# Mutational analysis of a minibinder against a GreA/GreB family elongation factor

The target is a GreA/GreB family elongation factor from Bacteroidota.

Target sequence: MNNLKNQVVLSQEDYNLLTKHVKPTENNDNTMSLAYELGRAKILPQAEIPKDRVKINSVVEIKDLDTNIKTVLTIVPPEQADIKQQKISVLTPIGSALIGFKENDQVEWKMPAGLKKYKIIKVN

Starting binder sequence: DIVDRIYRLADELMKKDPEERREALEQFFELFREAVRSGSIDEEQVERFALYFGDAAEELLKQQ

Modelled complex:
């Protein structure tokens, strides 16, 4: 399933934080990149962001669609990362794949083992 | 031990900007490959680390 069917929605605050680390692009050479997702994102005020959207500080449950294994992780700014507490930087591959998507979205991301597909089960 | 080193490098790697990660990423993947080859980490740990960091190296290469 192609991520482009899903809209990316970010608060201005999250967009600003992410663009300090990654420059947005409209170039579609790599549509599975944070740069591309930032370039296509819909930006809304924080108060208008639906609660089921993945934001910085969201606790997210995802399911690997190949193995059916579920994982819970917290998306955090890079400086708050702590792998033992499952606090995962938004700049990591999985953090980048999830940010701005919503509950029930299926996302695809290129990993060393190949193309991986995840479903966002719950956002808190 | 090697697992503890992997966790420490993973935390440091997550704190860096993508363009600043190169040395830490190389160290991380060298230790990670050694741990996988030696059996020091299990399949579930392999999948979690791949989930967290798998595209970081590829993303850097594509942005060259």
């Amino acid at each position: 399933m192609n991520n482009l069917k899903n809209q990316v929605v970010l608060s201005q605050e999250d967009y600003n934080l992410l663009t300090k680390h990654v420059k947005p692009t409209e170039n579609n050479d790599n549509t599975m990149s944070l740069a591309y997702e930032l370039g296509r994102a819909k930006i809304l005020p924080q108060a208008e962001i639906p609660k089921d959207r993945v934001k910085i500080n969201s606790v997210v449950e995802i399911k690997d669609l190949d193995t059916n294994i579920k994982t819970v992780l917290t998306i955090v700014p890079p400086e708050q990362a702590d792998i033992k507490q499952q606090k995962i930087s938004v700049l990591t591959p999985i953090g980048s794949a999830l940010i701005g998507f919503k509950e029930n979205d299926q996302v695809e991301w290129k990993m060393p083992a190949g193309l991986k597909k995840y479903k966002i089960i719950k956002v808190n | 031990d090697i697992v503890d080193r992997i966790y420490r490098l993973a935390d440091e790697l997550m704190k860096k900007d993508p363009e600043e990660r190169r040395e830490a990423l190389e160290q991380f993947f060298e230790l990670f490959r050694e741990a996988v080859r030696s059996g020091s980490i299990d399949e579930e740990q392999v999948e979690r680390f791949a989930l967290y960091f798998g595209d970081a190296a590829e993303e850097l290469l594509k942005q060259q």

All structures and effects on binding described here are computed rather than measured.

## 1. Glu47Arg/Lys62Arg

With Glu47Arg/Lys62Arg, the modelled interface improves over the starting design, and both mutations are kept. In binder helix 3, Glu47 only grazes target Ile69, whereas Arg47 rests against it and hydrogen-bonds to target Thr71. Binder Arg21 also gains contact with target Pro93. Position 62, in helix 4, has no lasting contact either way, so the longer reach of Arg47 is the likelier, though unisolated, cause.

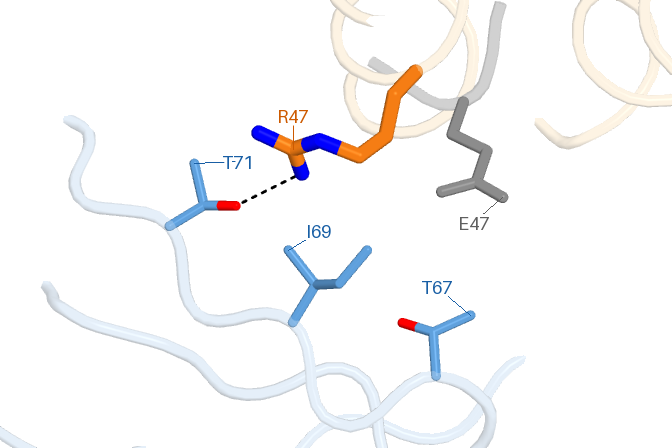
Glu47Arg beside target Thr67, Ile69 and Thr71, with the old side chain gray, the new one orange and target residues blue. Throughout, dashed lines are the polar contacts of just the one model drawn; only those that persist from model to model count as bonds in the text.

## 2. Lys15Arg/Arg21Val

Lys15Arg/Arg21Val is a far poorer predicted binder than the best design so far. Beforehand, Lys15 in helix 1 brushes target Pro78, while Arg21 in helix 2 hydrogen-bonds to the target's Leu91 backbone and lies against its Thr92 and Pro93. Valine's side chain cannot form that bond, but the mutant cannot be placed reliably and the two effects remain unseparated.

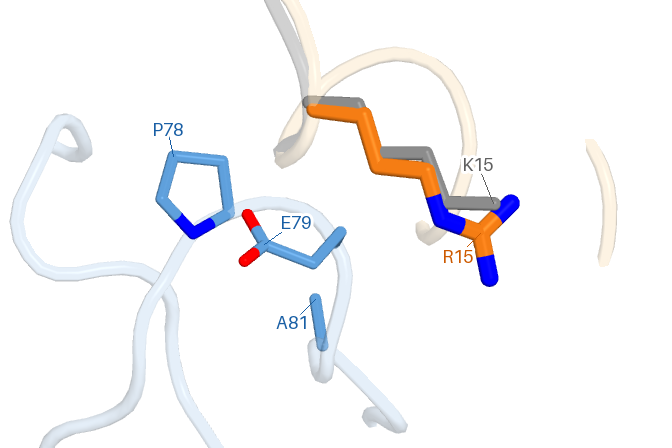
Lys15Arg beside target Pro78, Glu79 and Ala81.

## 3. Asp11Val/Arg21Tyr

Predicted affinity decreases with Asp11Val/Arg21Tyr. Asp11, in helix 1, hydrogen-bonds to the target's Ile83 backbone, whereas valine merely skims target Ala81 and Ile83. Tyr21 likewise trades a backbone bond for glancing contacts with target Leu91 and Pro93, and binder Asp55 leaves target Ala113. Either lost bond could contribute.

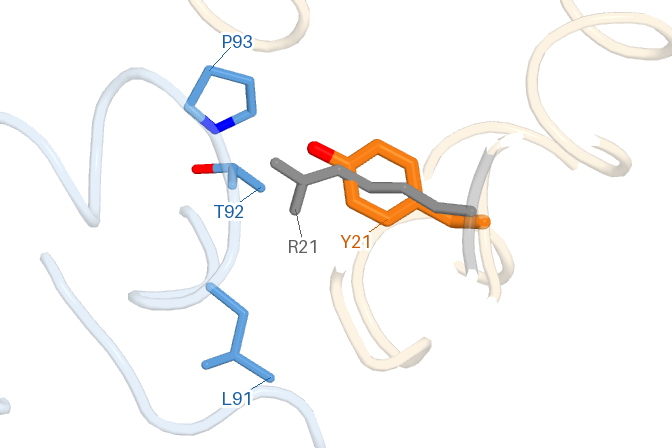
Arg21Tyr beside target Leu91, Thr92 and Pro93.

## 4. Lys15Arg/Gly54Pro

Lys15Arg/Gly54Pro is predicted to stabilize the complex and is carried forward. Arg15 settles against target Pro78 and hydrogen-bonds to the target's Ala81 backbone. In helix 4, Gly54 scarcely reaches target Met111 and Pro112, while proline's nonpolar ring packs against target Pro93 and Met111. Binder Asp55 shifts from target Ala113 to Pro112, binder Glu58 takes up Ala113, and binder Arg21 leaves Pro93. Both mutations plausibly help, and the result suggests that Arg21Val was the liability in mutant 2.

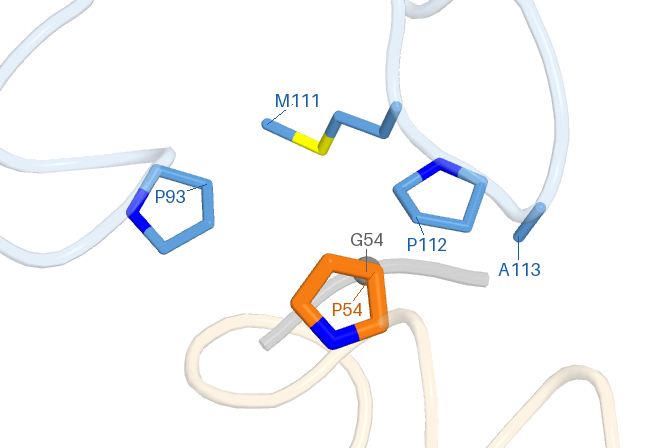
Gly54Pro beside target Pro93, Met111, Pro112 and Ala113.

## 5. Asp55Glu

Asp55Glu leaves predicted affinity essentially unchanged and is not retained. The longer acid in helix 4 gives up packing against target Pro112 for a faint touch on target Pro93, which suggests that the original contact contributes little.

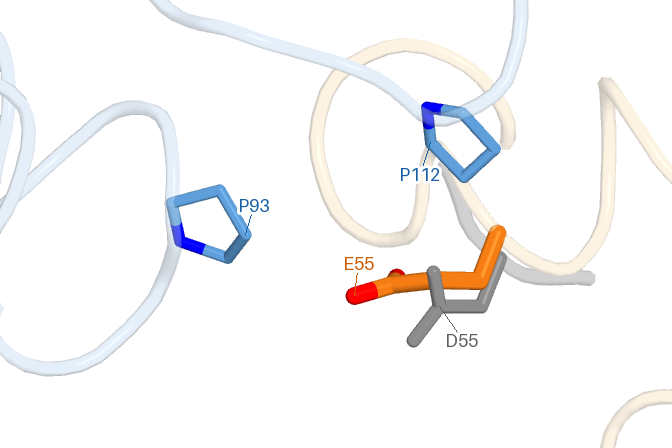
Asp55Glu beside target Pro93 and Pro112.

## 6. Asp17Leu/Arg48Lys

The modelled interface deteriorates sharply with Asp17Leu/Arg48Lys. Asp17, in the loop after helix 1, touches and hydrogen-bonds to target His21, whereas leucine finds no stable partner. Arg48, in helix 3, hydrogen-bonds to the target's Val72 backbone and Gln86, whereas lysine hardly reaches Gln86. Binder Met14 and Arg21 also lose their hydrogen bonds to target Ser89 and Leu91, and binder Arg15 leaves target Pro78. Either mutation could underlie this wider loosening.

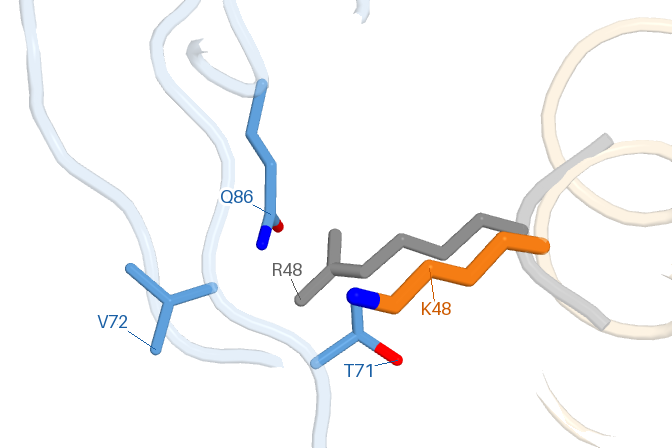
Arg48Lys beside target Thr71, Val72 and Gln86.

## 7. Tyr52Phe

The Tyr52Phe mutant is expected to be a much weaker binder. This helix 3 ring still lies against target Ile83 and Ile88 and adds Ile94, but without its hydroxyl it cannot hydrogen-bond to target Gln86. Binder Arg47 and Glu58 lose packing against target Ile69 and Ala113, although binder Asp4 gains a salt bridge to target Lys84. The hydroxyl may help seat the helix in a way that extra nonpolar contact cannot replace.

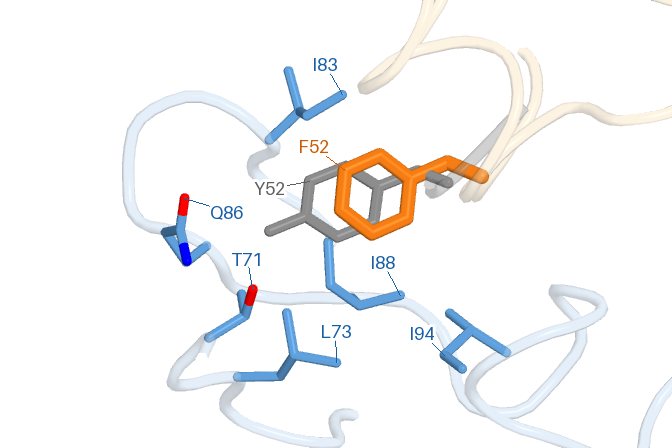
Tyr52Phe among target Ile83, Gln86, Ile88 and Ile94.

## 8. Arg21Phe

Arg21Phe is predicted to destabilize the complex severely. Arginine both packs against target Leu91 and bonds to its backbone, while phenylalanine only grazes it. Together with the valine and tyrosine mutants, this suggests that the site suits a long, flexible hydrogen-bond donor.

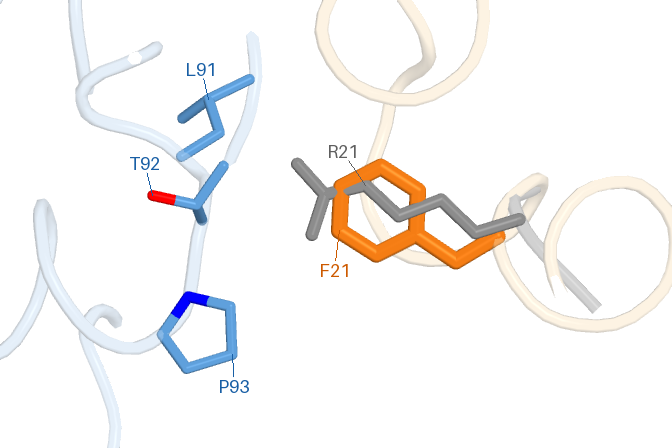
Arg21Phe beside target Leu91, Thr92 and Pro93.

## 9. Asp17Leu/Tyr52Phe

For Asp17Leu/Tyr52Phe, predicted affinity decreases steeply. The mutations remove the groups that bond to target His21 and Gln86, and no dependable bound arrangement emerges. Since Tyr52Phe is already costly alone, the share of Asp17Leu cannot be judged here.

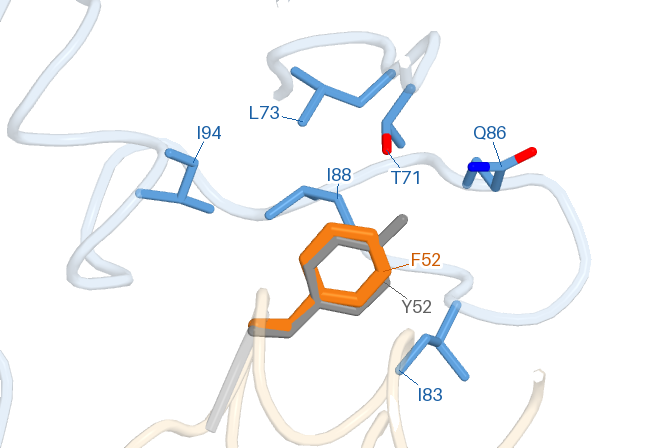
Tyr52Phe with target Thr71, Leu73, Ile83, Gln86, Ile88 and Ile94.

## 10. Arg48Lys/Ala50Arg

Arg48Lys/Ala50Arg is about as good a predicted binder as the best design so far, and is not adopted. Lys48 stays against target Gln86 but lacks arginine's hydrogen bonds, while position 50 in helix 3 engages the target in neither form. Binder Phe53 gains contact with target Ile83, and binder Glu58 leaves target Ala113. Unless Arg50 compensates, lysine appears tolerable, which points to Asp17Leu as the problem in mutant 6.

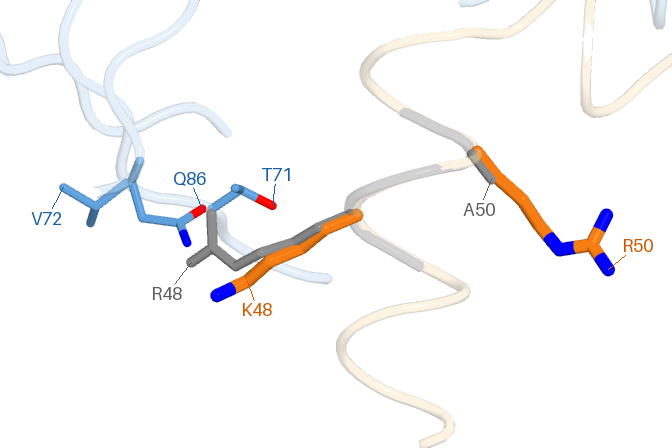
Arg48Lys/Ala50Arg with target Thr71, Val72 and Gln86.

## 11. Ala10Gly

Predicted affinity increases with Ala10Gly, which is kept. Removing the methyl group in helix 1 reduces direct contact with target Ile83, but binder Phe53 now meets that residue, and binder Asp4 forms a salt bridge with target Lys84. Meanwhile, binder Met14 and Arg21 lose their hydrogen bonds, and binder Asp55 leaves target Pro112. The extra room may let the binder settle differently around Ile83, though these mixed changes do not clearly explain the gain.

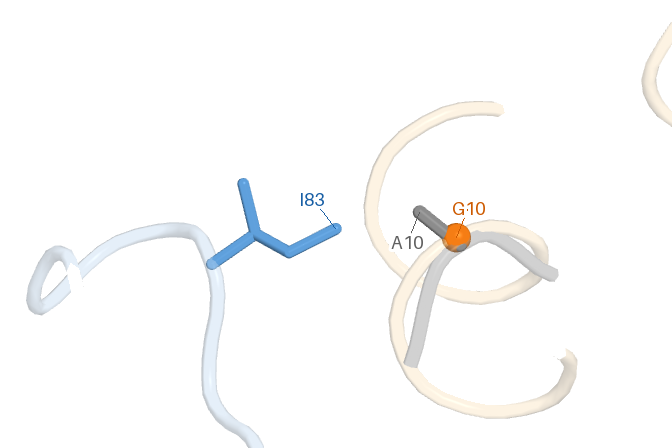
Ala10Gly beside target Ile83.

## 12. Asp17Leu

Asp17Leu alone yields a much poorer predicted binder, whose position on the target is uncertain. Asp17 has no persistent target contact in the best design so far, so the contacts do not explain this. Aspartate may instead support the shape of the binder's loop, consistent with the decline of every mutant carrying Leu17.

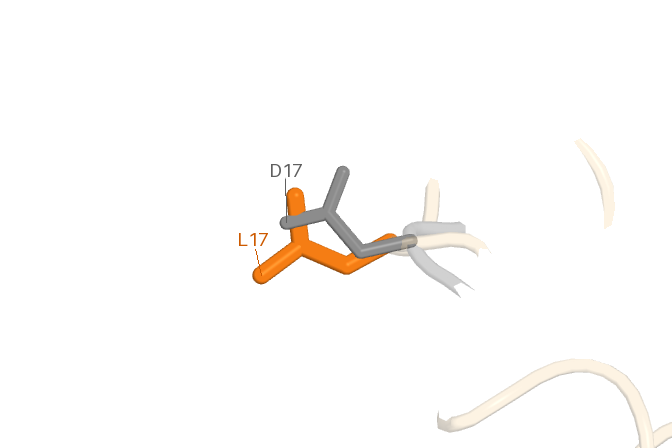
Asp17Leu laid onto the earlier design's pose, with no target residue near enough to draw.

## 13. Asp4Glu/Arg47Tyr

With Asp4Glu/Arg47Tyr, the modelled interface deteriorates greatly. Glu4, in helix 1, preserves the salt bridge to target Lys84. Tyr47 remains against target Ile69 but hydrogen-bonds to target Asp64 instead of Thr71, and binder Arg15 loses a contact with target Glu79. The redirected bond and lost positive charge at position 47 are plausible causes, although Glu4 cannot be excluded.

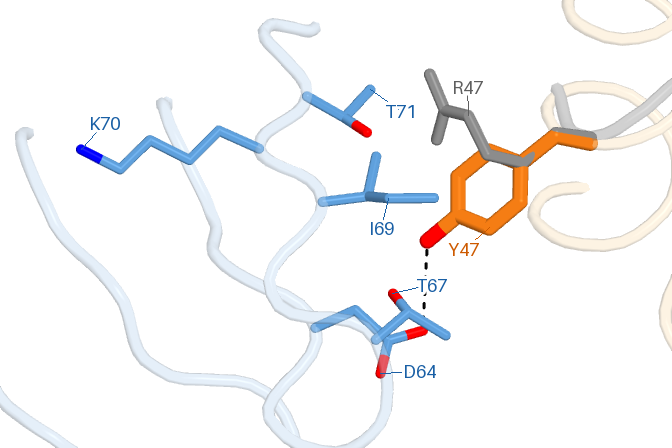
Arg47Tyr beside target Asp64, Ile69 and Thr71.

## 14. Arg15Gln/Arg48Asp

Arg15Gln/Arg48Asp is expected to be a far weaker binder. The two arginines hydrogen-bond to the target backbone at Ala81 and Val72, respectively, and the mutant has no trustworthy modelled placement. Glutamine is shorter and neutral, and aspartate cannot donate to a backbone carbonyl, so either replacement could be responsible.

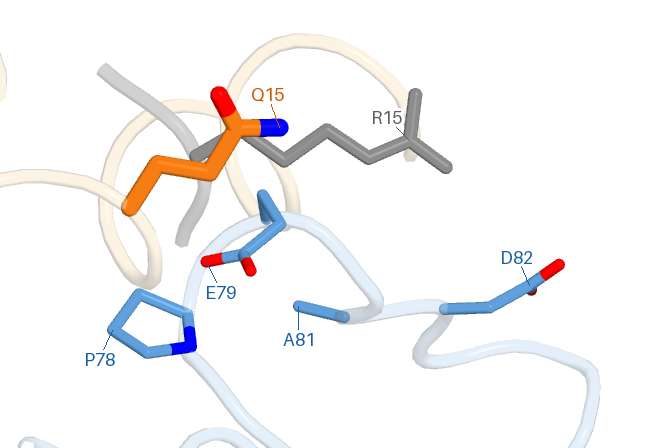
Arg15Gln beside target Pro78, Glu79, Ala81 and Asp82.

## 15. Leu13Ile

Leu13Ile gives a better predicted binder and is retained. Neither side chain at this helix 1 position makes lasting contact with the target. However, the backbone of binder Met14 regains its hydrogen bond to target Ser89, and binder Arg21 again lies against target Leu91 and bonds to its backbone. The effect is probably indirect, perhaps through altered packing within the binder.

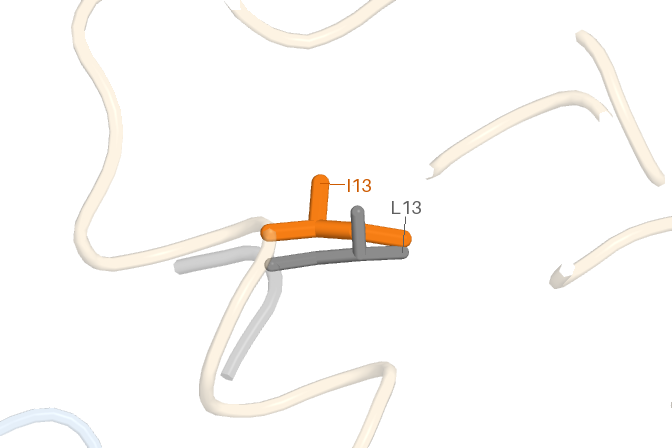
Leu13Ile, with no target residue near enough to draw.

## 16. Leu51Val

A large decrease in predicted affinity follows Leu51Val. From helix 3, leucine spans target Thr71, Ile94 and Tyr118, whereas valine reaches only Thr71. Binder Arg47 also loses its bond to Thr71, and binder Glu58 its contact with target Pro112. Valine appears too short to fill this largely nonpolar site.

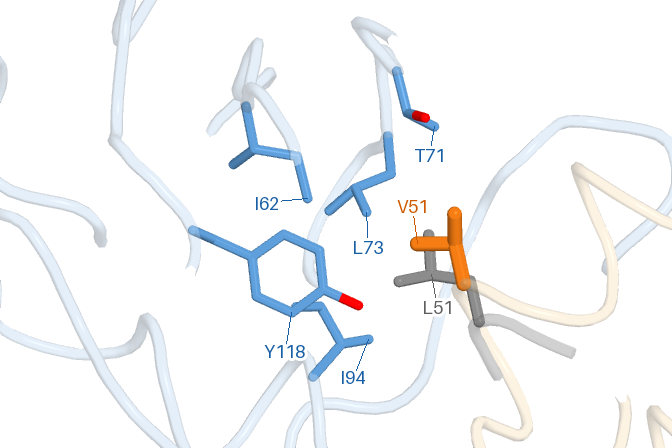
Leu51Val among target Ile62, Thr71, Leu73, Ile94 and Tyr118.

## 17. Leu51Tyr/Tyr52His

Leu51Tyr/Tyr52His is predicted to destabilize the complex strongly. The original pair covers target Thr71, Ile83, Ile88, Ile94 and Tyr118, and the mutant's placement is too uncertain to assign contacts. Tyrosine may crowd the leucine site, and the smaller, more polar histidine may suit the isoleucines poorly, but neither effect is isolated.

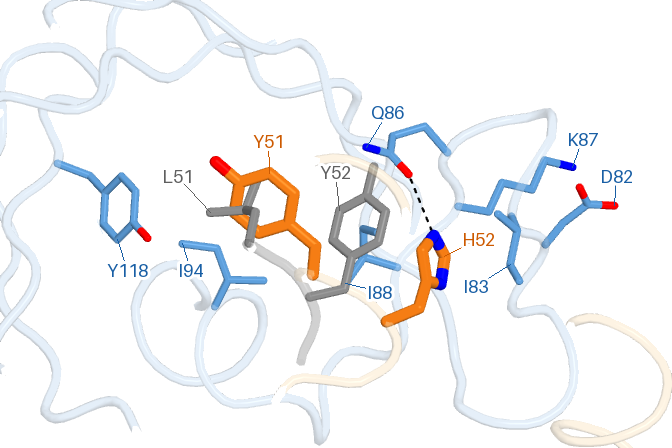
Leu51Tyr/Tyr52His among target Ile83, Gln86, Ile88, Ile94 and Tyr118.

## The resulting design and the target's preferences

The best design overall is mutant 15, which carries Ala10Gly/Leu13Ile/Lys15Arg/Glu47Arg/Gly54Pro/Lys62Arg. It is a far better predicted binder than the starting design, and its interface is modelled with confidence.

Final binder sequence: DIVDRIYRLGDEIMRKDPEERREALEQFFELFREAVRSGSIDEEQVRRFALYFPDAAEELLRQQ

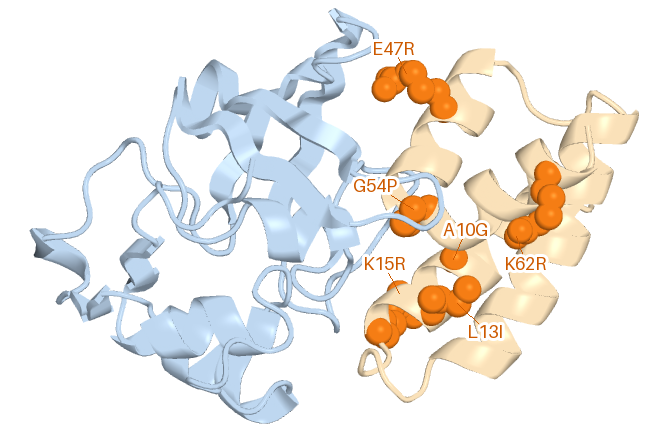
The final complex, with the target pale blue, the binder pale orange and side chains that differ from the start as orange spheres.

The predictions favor a nonpolar core around target Ile83 and Ile88, formed by binder Tyr7, Met14, Phe49, Tyr52 and Phe53. Of these, only position 52 is varied, and it favors tyrosine, even though its bond to target Gln86 is absent from the final model. Alongside, the predictions favor binder Leu51 against target Ile94 and Tyr118, with glycine at binder position 10 and isoleucine at 13. Binder Pro54 covers target Pro93, Met111 and Pro112, although its benefit is seen only together with Arg15.

Around this core, the predictions favor long hydrogen-bond donors: binder Arg15, Arg21 and Arg48 reach the target backbone, and Arg47 reaches target Thr71. Binder Asp4, Asp11 and Asp17 pair with target Lys84, the Ile83 backbone and His21, respectively. Lysine at binder position 48 and glutamate at 55 appear tolerable. The predictions argue against leucine at 17, aromatic or nonpolar residues at 21, a shorter side chain at 51 and loss of the hydroxyl at 52. On the weaker evidence of paired mutations, they also disfavor Val11, Gln15, Tyr47, Asp48, Tyr51 and His52 in the binder.